The target is the Imm1 family immunity protein of Actinokineospora inagensis.

Target sequence: MTFATAYYSRVHESVGIPLASAEELDALLVDLSTQPYPIAVQVYFEDDPTTPEFAIGVDRDHGVLYHSGRSHHGIWYSHDPTTSTAGVTEYENMDTPVEMPDSARLPLTQIRAAAAEFFHSRGDRPTSIAWREQT

Starting antibody Fv (each chain numbered sequentially, with H: marking heavy, L: light, and target residues unprefixed): VH: EVQLQQSGAELVRPGASVKLSCTASGFTFNLYSMHWVKQRPEQGLEWIGRIYPRRGTTRYAPKFQDKATITADTSSNTAYLQLSSLTSEDTAVYYCTRGNSNFRPYFEYWGQGTTLTVSS VL: DIQMTQTTSSLSASLGDRVTISCRASQDIGKSLNWYQQKPDGTVKLLIYYTSRLQSGVPSRFSGSGSGTDYSLTISNLEQEDIATYFCQQSHNDLYTFGGGTKLEIK

Backbone model:
């Protein structure tokens, strides 16, 4: 049986939130989008030791993606090819701040579609959005 | 309370191998990267590499690719640094440190350091 | 490779002084710059992350600033416990390069 586990809060840090489908991941992202502050969630496939690192930042109607692994080593963020902004936004993950670049911000609808891609492929880097390596 | 407890000082001969340990408490071990840092007075602090304990995936600085092996045992919340083919250049203090998350770490908590002396 | 340079290797100051420690990156690091304190007994702790954000539990007399390639750590109202070596470190890429350190001594 295939499932993933999500982590974003110390409330569930020992067990995580089980995700049995891409639809459950999507529902989580929609729920997090209603929070009054940016939140990042890490997603793992517990039964696959080759699962790449994947984090999804949600900030109301926008989000960011981080992916690293398989054929994409290094630090990779989603990228808005129409922007040159250099700022960052703090996202809360496990009650601590994580900075993610504002140049990585995309509409939440694109972030949700890319997250579904990650789930269906069991960890491959989504292809529906542009990526930039942070060098 | 987050704590990183490192193993004691080591005195070893050139050509040998050594395995240093770092036992974590006070946080969910699998959600944070564990890093190793080398300190020599002349060369300051050098990042060796990291491990993500749940899956055992690792990254190394190029200088340490053939020198260091980082492993973890999630049942004991312990990360390890193995150094091979020891020379006098490996004499240093070695720190373990925890990143702030698995994907964009700054080194939030540090162990007390382990002194390694390589001497004939 | 991103090189981090702290040109001042040691600094002497009096209690109550304001001191500034400089750090220069070999390229623009987008404010991904952290500061660490290493006490004489070897203990290390994080002071500041992302240029200017103060780690929980660190006294407010510590502050950081900078952008691009030039960064600094400022300690206002210097206290005896601030005797330490201070290191900058970039987290812009996954090599996490440290500066050479600046040792602070009290006159």
């Amino acid at each position: 049986m295939t499932f993933a586990t999500a982590y974003y809060s110390r409330v569930h840090e020992s067990v995580g939130i089980p995700l049995a489908s891409a639809e459950e991941l999507d529902a989580l992202l929609v729920d997090l989008s209603t929070q009054p502050y940016p939140i990042a969630v890490q997603v793992y496939f517990e039964d696959d030791p080759t699962t790449p690192e994947f984090a999804i930042g949600v900030d109301r109607d926008h989000g960011v993606l981080y992916h690293s692994g398989r054929s994409h080593h290094g630090i990779w963020y989603s990228h808005d090819p129409t922007t040159s902004t250099a700022g960052v936004t703090e996202y809360e993950n496990m009650d601590t701040p994580v900075e993610m670049p504002d140049s990585a911000r995309l509409p939440l609808t694109q972030i949700r579609a890319a997250a579904a891609e990650f789930f269906h492929s069991r960890g491959d880097r989504p292809t529906s959005i542009a990526w930039r390596e942070q060098t | 309370e987050v704590q990183l407890q490192q193993s004691g000082a080591e005195l070893v001969r050139p050509g040998a191998s050594v395995k240093l340990s770092c036992t974590a408490s006070g946080f969910t071990f699998n959600l944070y990267s564990m890093h190793w840092v080398k300190q020599r007075p002349e060369q300051g602090l050098e990042w060796i590499g990291r491990i993500y304990p749940r899956r055992g995936t690792t990254r190394y600085a190029p200088k340490f690719q053939d020198k260091a092996t980082i492993t973890a045992d999630t049942s004991s919340n312990t990360a390890y640094l193995q150094l091979s083919s020891l020379t006098s250049e490996d004499t240093a203090v070695y720190y373990c440190t925890r990143g702030n998350s698995n994907f964009r770490p700054y080194f939030e908590y540090w162990g007390q350091g382990t002194t390694l002396t390589v001497s004939s | 490779d991103i090189q981090m340079t702290q040109t001042t290797s040691s600094l002497s100051a009096s209690l109550g002084d304001r001191v500034t420690i400089s750090c220069r990156a070999s390229q623009d690091i987008g404010k991904s710059l952290n500061w660490y304190q290493q006490k004489p007994d070897g203990t290390v702790k994080l002071l500041i992350y992302y240029t200017s954000r103060l780690q929980s539990g660190v006294p407010s007399r510590f502050s950081g600033s900078g952008s691009g390639t030039d960064y600094s750590l400022t300690i206002s109202n210097l206290e005896q416990e601030d005797i330490a070596t201070y290191f900058c470190q970039q987290s812009h890429n996954d090599l996490y390069t440290f500066g050479g350190g600046t040792k602070l001594e009290i006159k």

All structures and binding effects here are computed, and only experiments could confirm them.

Round 1 pairs L:K31S with L:D94F, and the variant is predicted to bind the target less avidly than the incumbent, which is the starting design. L:Lys31 in CDR-L1 has no stable partner, while L:Asp94 in CDR-L3 rests against Ile75. Phenylalanine might seem a natural neighbour for isoleucine, but the variant cannot be placed reliably on the target, so we cannot tell which edit is responsible.

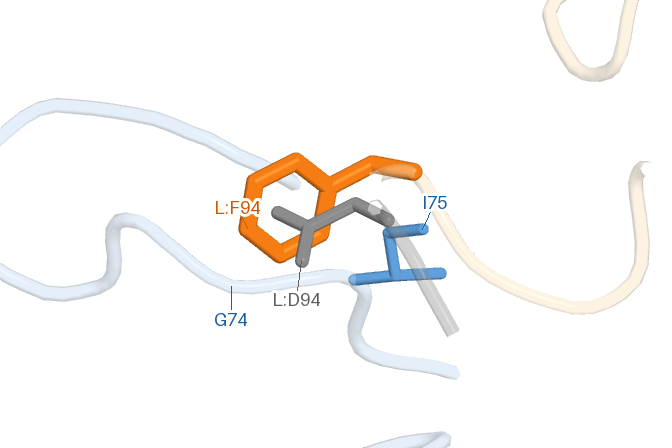
L:D94F is shown near Gly74 and Ile75, with the old side chain gray, the new one orange and target residues blue. The close-ups each come from a single predicted structure, whose polar contacts are dashed; the discussion ignores those that don't recur across predictions.

Round 2 introduces H:Y52V and H:Y106G. Following these edits, the binder is predicted to bind less tightly than the incumbent. H:Tyr52 in CDR-H2 lies against Glu53, and H:Tyr106 in CDR-H3 grazes Pro97. No dependable pose emerges for the variant. Valine may be too short to reach Glu53, and glycine may loosen its loop.

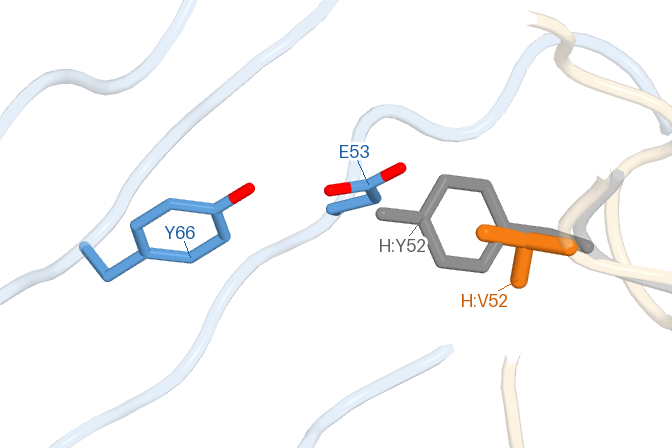
H:Y52V is overlaid on the earlier pose, near Glu53 and Tyr66.

Round 3 combines H:R54Q, H:S101I and H:E108F, and this mutant looks like a step backward in predicted binding. H:Arg54 in CDR-H2 hydrogen bonds to Tyr7 and forms a salt bridge with Glu46. In CDR-H3, H:Ser101 only brushes Gln42, Asn93 and Val98, and H:Glu108 brushes Thr96. The variant's placement is uncertain. Neutral glutamine cannot keep the salt bridge, a plausible cost, though the larger hydrophobic replacements could also interfere.

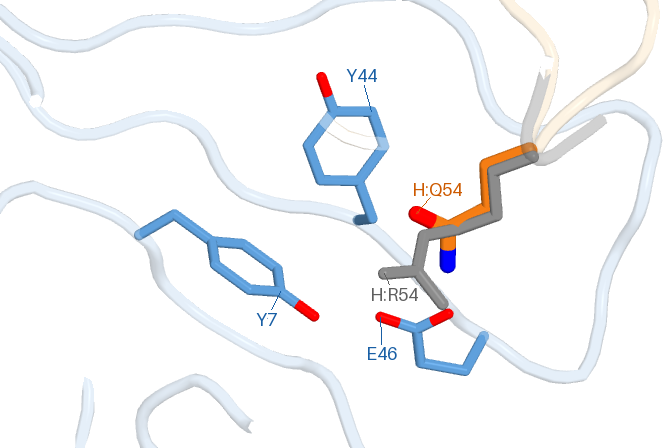
H:R54Q is overlaid on the earlier pose, with Tyr7, Tyr44 and Glu46.

Round 4 tests H:R55L and L:Y50F. Carrying both, the binder is expected to attach less firmly than the incumbent. H:Arg55 in CDR-H2 leans on Pro49, and L:Tyr50 in CDR-L2 on Glu99. Each edit strips a polar group from a residue near acidic target side chains, which may be unfavourable, but without a trustworthy pose this remains conjecture.

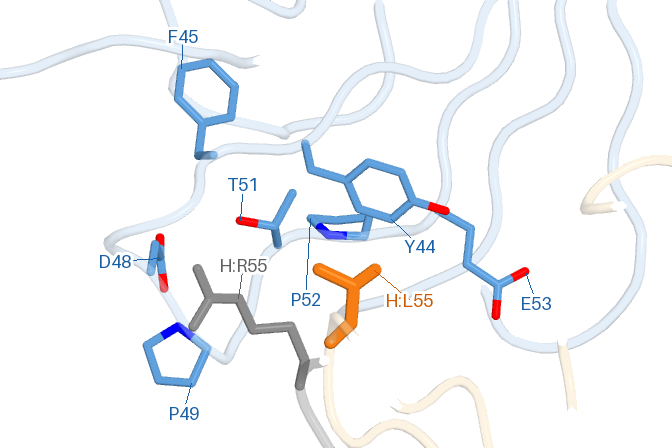
H:R55L is overlaid on the earlier pose, near Tyr44, Asp48, Pro49 and Glu53.

In round 5, H:Y52L, H:S101N and L:K31S produce much tighter predicted binding than the incumbent. H:Leu52 keeps the packing against Glu53 that tyrosine supplied, perhaps because it reaches farther than valine. H:Asn101 stays peripheral, skimming Asn93 and Val98. L:Ser31 hydrogen bonds to Glu99, where lysine had no lasting contact. Nearby, H:Asn100 gains packing and a hydrogen bond with Thr96, while H:Arg104 stops packing against Tyr77.

Note that L:K31S also appeared in round 1, with the opposite outcome. An edit cannot be judged apart from its companions, and the credit here belongs to the set. All three edits pass into the new incumbent.

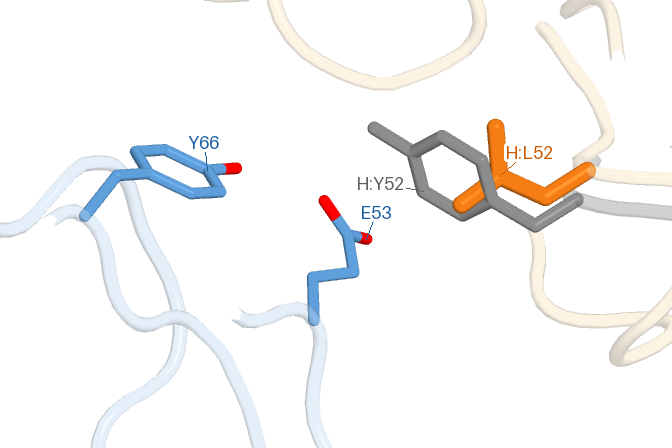
H:Y52L is shown beside Glu53 and Tyr66.

Round 6 brings H:T57D and H:R104N. The variant is predicted to bind more avidly than the incumbent, and both edits are kept. Position H:57 in CDR-H2 makes no sustained target contact as either threonine or aspartate. In CDR-H3, H:Arg104 lay against Tyr66 and Ile75 and hydrogen bonded to Tyr77, whereas H:Asn104 meets Val98 and hydrogen bonds to the Glu99 backbone. H:Asn102 also gains a hydrogen bond to Glu53, and H:Phe103 packs against Met100. The shorter residue may let the loop settle against the target's strands, outweighing the loss of the H:Arg50 salt bridge to Glu53 and the H:Arg55 bond to the Thr51 backbone.

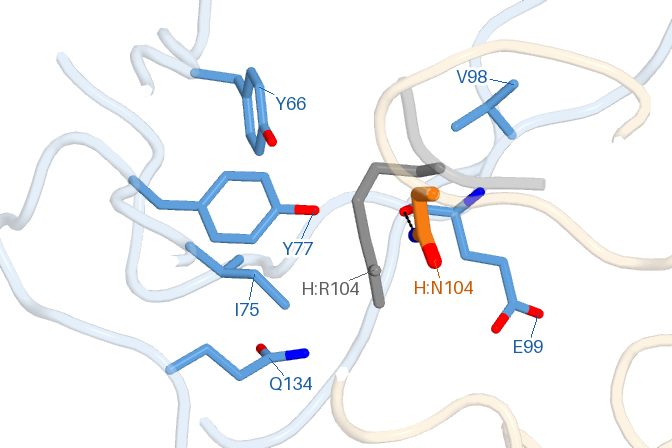
H:R104N is shown among Tyr66, Ile75, Tyr77, Val98 and Glu99.

Round 7 makes H:T28H and H:Y32Q, both in CDR-H1. Following these edits, the binder is expected to bind far less tightly than the incumbent. H:Thr28 grips Glu13 through side-chain and backbone hydrogen bonds, while H:Tyr32 packs against Glu13 and hydrogen bonds to both it and Arg10. Their replacements only graze Ser14 and Met94, respectively. The pose shifts, H:Leu31 leaves Glu13, and H:Arg54 loses its salt bridge. The target loop bearing Arg10 and Glu13 thus appears to be an anchor.

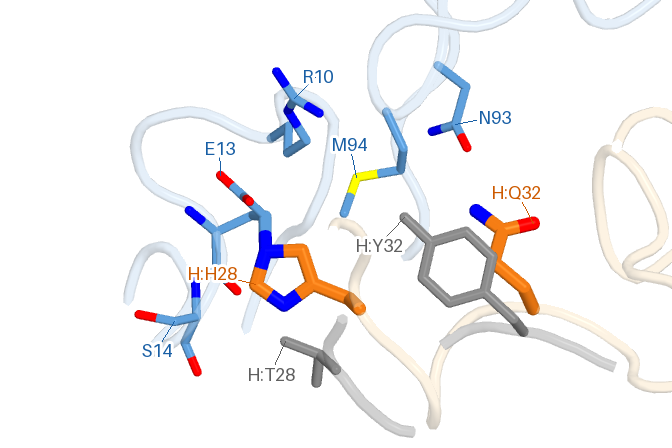
H:T28H and H:Y32Q are shown with Arg10, Glu13, Ser14 and Met94.

Round 8 combines H:Y32W, H:N102R and H:N104F. Honestly, the mutant looks like a large step backward in the predictions. H:Trp32 packs against Glu13 and Met94 but lacks tyrosine's hydrogen bonds. H:Arg102 trades asparagine's hydrogen bonds to Gln42, Tyr44 and Glu53 for a salt bridge with Glu53. H:Phe104 sits against Thr96, giving up Val98 and the Glu99 backbone. The binder shifts, pulling H:Thr28 and H:Leu31 off Glu13. A new salt bridge apparently cannot pay for this much disruption.

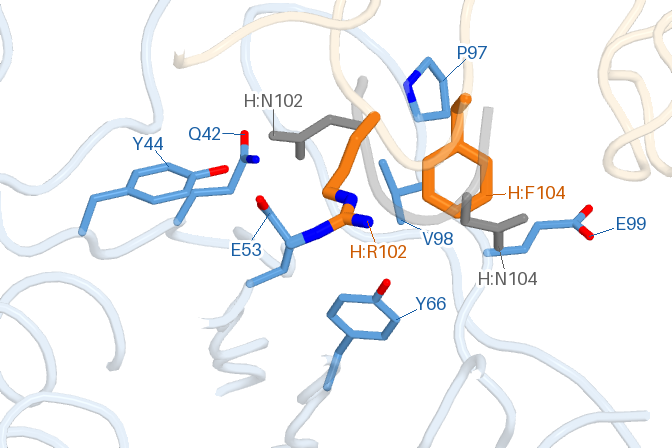
H:N102R and H:N104F are shown with Gln42, Tyr44, Glu53, Val98 and Glu99.

Round 9 tries H:N102Q and L:Y49F. Carrying these, the binder is predicted to attach less firmly than the incumbent. The framework residue L:49 packs against Pro97 with or without its hydroxyl. H:Gln102 still hydrogen bonds to Gln42 and Tyr44 and adds a backbone-mediated bond to Tyr66, but it loses Glu53. H:Asn104 also lets go of Val98 and Glu99. Even one extra methylene may be enough to displace this loop.

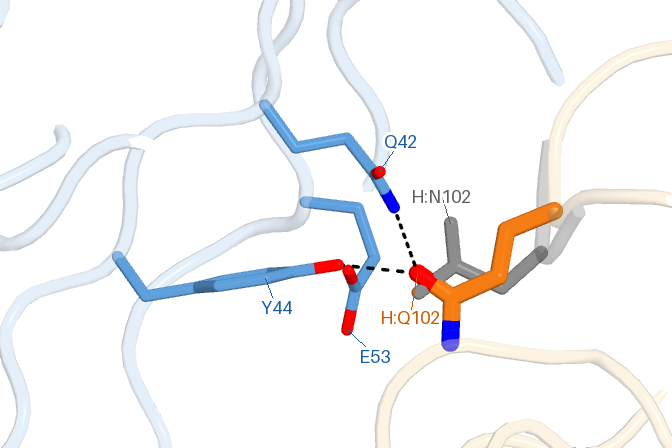
H:N102Q is shown with Gln42, Tyr44 and Glu53.

In round 10, H:L31Y and H:G99P give predicted binding about equivalent to the incumbent's, and neither is carried forward. H:Leu31 packs against Tyr7 and Glu13. Tyrosine keeps Tyr7, exchanges Glu13 for Met94 and hydrogen bonds to Gln42. Position H:99 in CDR-H3 has no persistent contact before or after. H:Arg55 gains a salt bridge with Glu46, while H:Leu52 loses Glu53 and H:Arg54 loses Tyr44. The gains and losses seem to cancel.

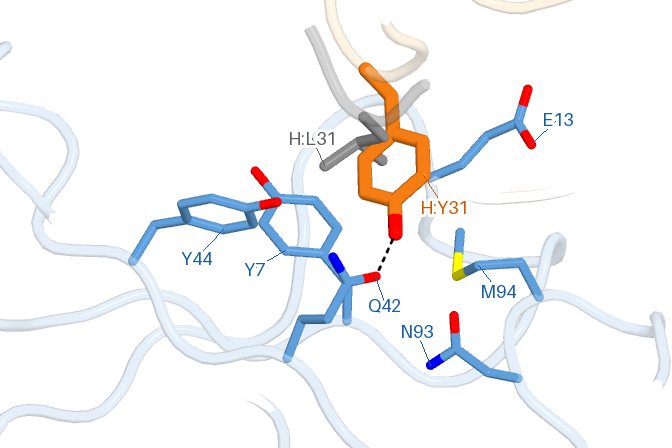
H:L31Y is shown among Tyr7, Glu13, Gln42, Tyr44 and Met94.

Round 11 joins H:Y32H, H:F103W and L:D94Q. The variant is expected to bind far less avidly than the incumbent. H:Trp103 keeps most of phenylalanine's contacts, namely Gln42, Ala55, Tyr66, Val98 and Met100, though not Asn93. L:Gln94 no longer rests on Ile75, and H:His32 scarcely reaches Glu13, losing tyrosine's hydrogen bonds. Again the pose shifts and H:Thr28 and H:Leu31 lose contacts with Glu13. This recurring pattern points to position H:32, without clearing the other edits.

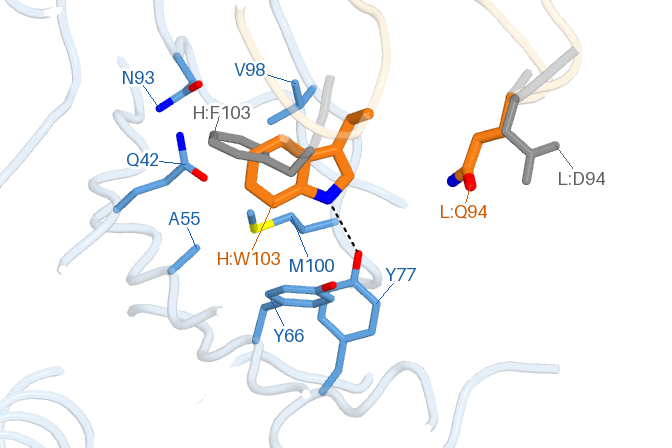
H:F103W and L:D94Q are shown with the old binder overlaid on the new pose, and with Gln42, Ala55, Tyr66, Val98 and Met100 drawn.

Round 12 makes H:Y32I and L:Q27E, after which the binder is predicted to bind much less tightly than the incumbent. Position L:27 in CDR-L1 just brushes Thr135 either way. H:Ile32, with neither ring nor hydroxyl, loses all steady contact with the target. The backbone bond from H:Thr28 to Glu13 and the bond from H:Asn102 to Gln42 go too. Because the light-chain edit changes so little locally, this is the clearest evidence for H:Tyr32, although an effect of the added charge cannot be excluded.

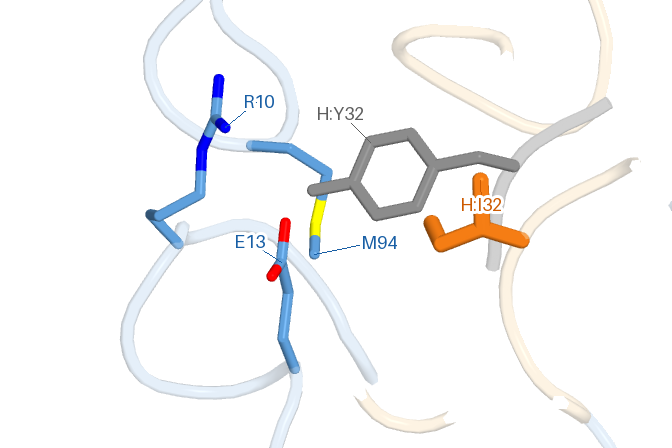
H:Y32I is shown near Arg10, Glu13 and Met94.

Round 13 pairs H:N100T with H:Y109Q, both in CDR-H3. This mutant looks like an improvement in predicted binding and becomes the incumbent. H:Asn100 packed against Thr96 and hydrogen bonded to it, whereas threonine only skims it. H:Gln109 loses tyrosine's faint touch on Arg10. The H:Phe103 backbone gains a hydrogen bond to Tyr77, but H:Asn102 loses its bond to Gln42, H:Asn104 its packing on Val98, and H:Glu108 its salt bridge with Arg10. These contacts do not explain the gain.

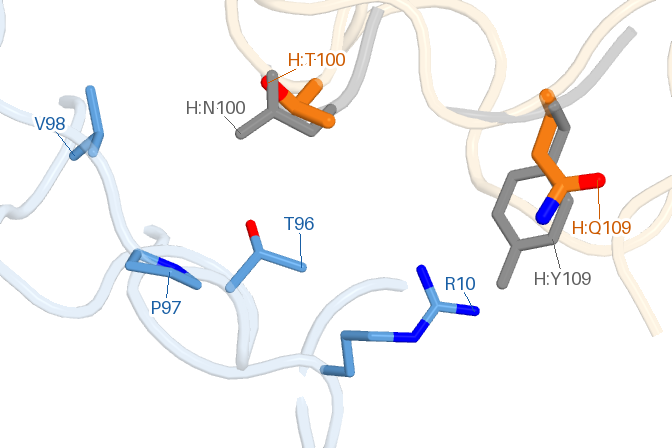
H:N100T and H:Y109Q are shown with Arg10, Thr96, Pro97 and Val98.

Round 14 combines H:L31F, H:Y32F and H:F103S. Carrying them, the binder is expected to attach less firmly than the incumbent. H:Phe31 keeps Tyr7 and Tyr44 and exchanges Glu13 for Gln42 and Met94. H:Phe32 packs against Glu13 and Met94 but has no hydroxyl for hydrogen bonding. H:Ser103 merely grazes Val98, vacating the largely hydrophobic patch that phenylalanine covered. The binder adopts a different pose, plausibly because two anchors weaken at once.

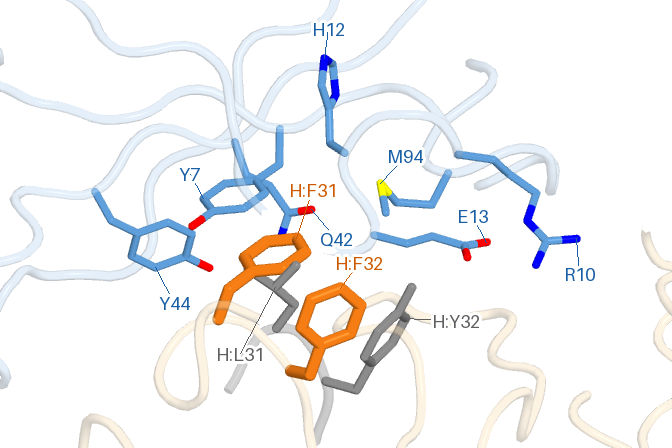
H:L31F and H:Y32F are shown with Tyr7, Arg10, Glu13, Gln42, Tyr44 and Met94.

The best design overall is the incumbent from round 13, carrying H:Y52L, H:T57D, H:N100T, H:S101N, H:R104N, H:Y109Q and L:K31S. It is predicted to bind far better than the start, with a confidently modelled interface.

Final sequence: VH: EVQLQQSGAELVRPGASVKLSCTASGFTFNLYSMHWVKQRPEQGLEWIGRILPRRGDTRYAPKFQDKATITADTSSNTAYLQLSSLTSEDTAVYYCTRGTNNFNPYFEQWGQGTTLTVSS VL: DIQMTQTTSSLSASLGDRVTISCRASQDIGSSLNWYQQKPDGTVKLLIYYTSRLQSGVPSRFSGSGSGTDYSLTISNLEQEDIATYFCQQSHNDLYTFGGGTKLEIK

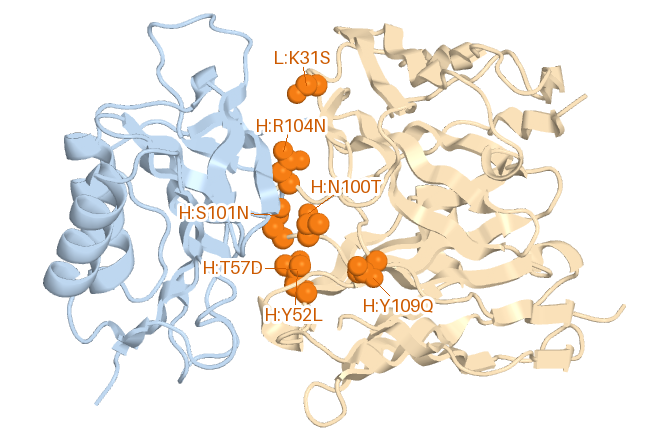
The final complex is shown with the target pale blue, the binder pale orange and side chains that differ from the start as orange spheres.

What does this target want? Since edits always came in groups, each preference is an inference. The predictions favor H:Thr28 and H:Tyr32 holding the Arg10 and Glu13 loop. Every variant replacing H:Tyr32 fared worse, suggesting that both ring and hydroxyl matter, while H:31 tolerated tyrosine as well as leucine. In CDR-H3, they favor phenylalanine at H:103 over Ala55, Tyr66, Val98 and Met100, flanked by short amides: H:Asn102 for Tyr44 and Glu53, and H:Asn104 for the Glu99 backbone.

Acidic target residues are met by arginines, with H:Arg54 at Glu46, H:Arg55 at Glu53 and L:Arg53 at Glu90. H:Leu52 adds packing against Glu53, while L:Ser31 and L:Tyr50 offer hydroxyls near Glu99. L:Tyr49 on Pro97, L:His92 on Gln134 and L:Asp94 on Ile75 line the light chain's side of the interface. The predictions argue against lengthening H:102 or H:104, shrinking H:103, neutralizing the CDR-H2 arginines and, above all, loosening the hold on Glu13.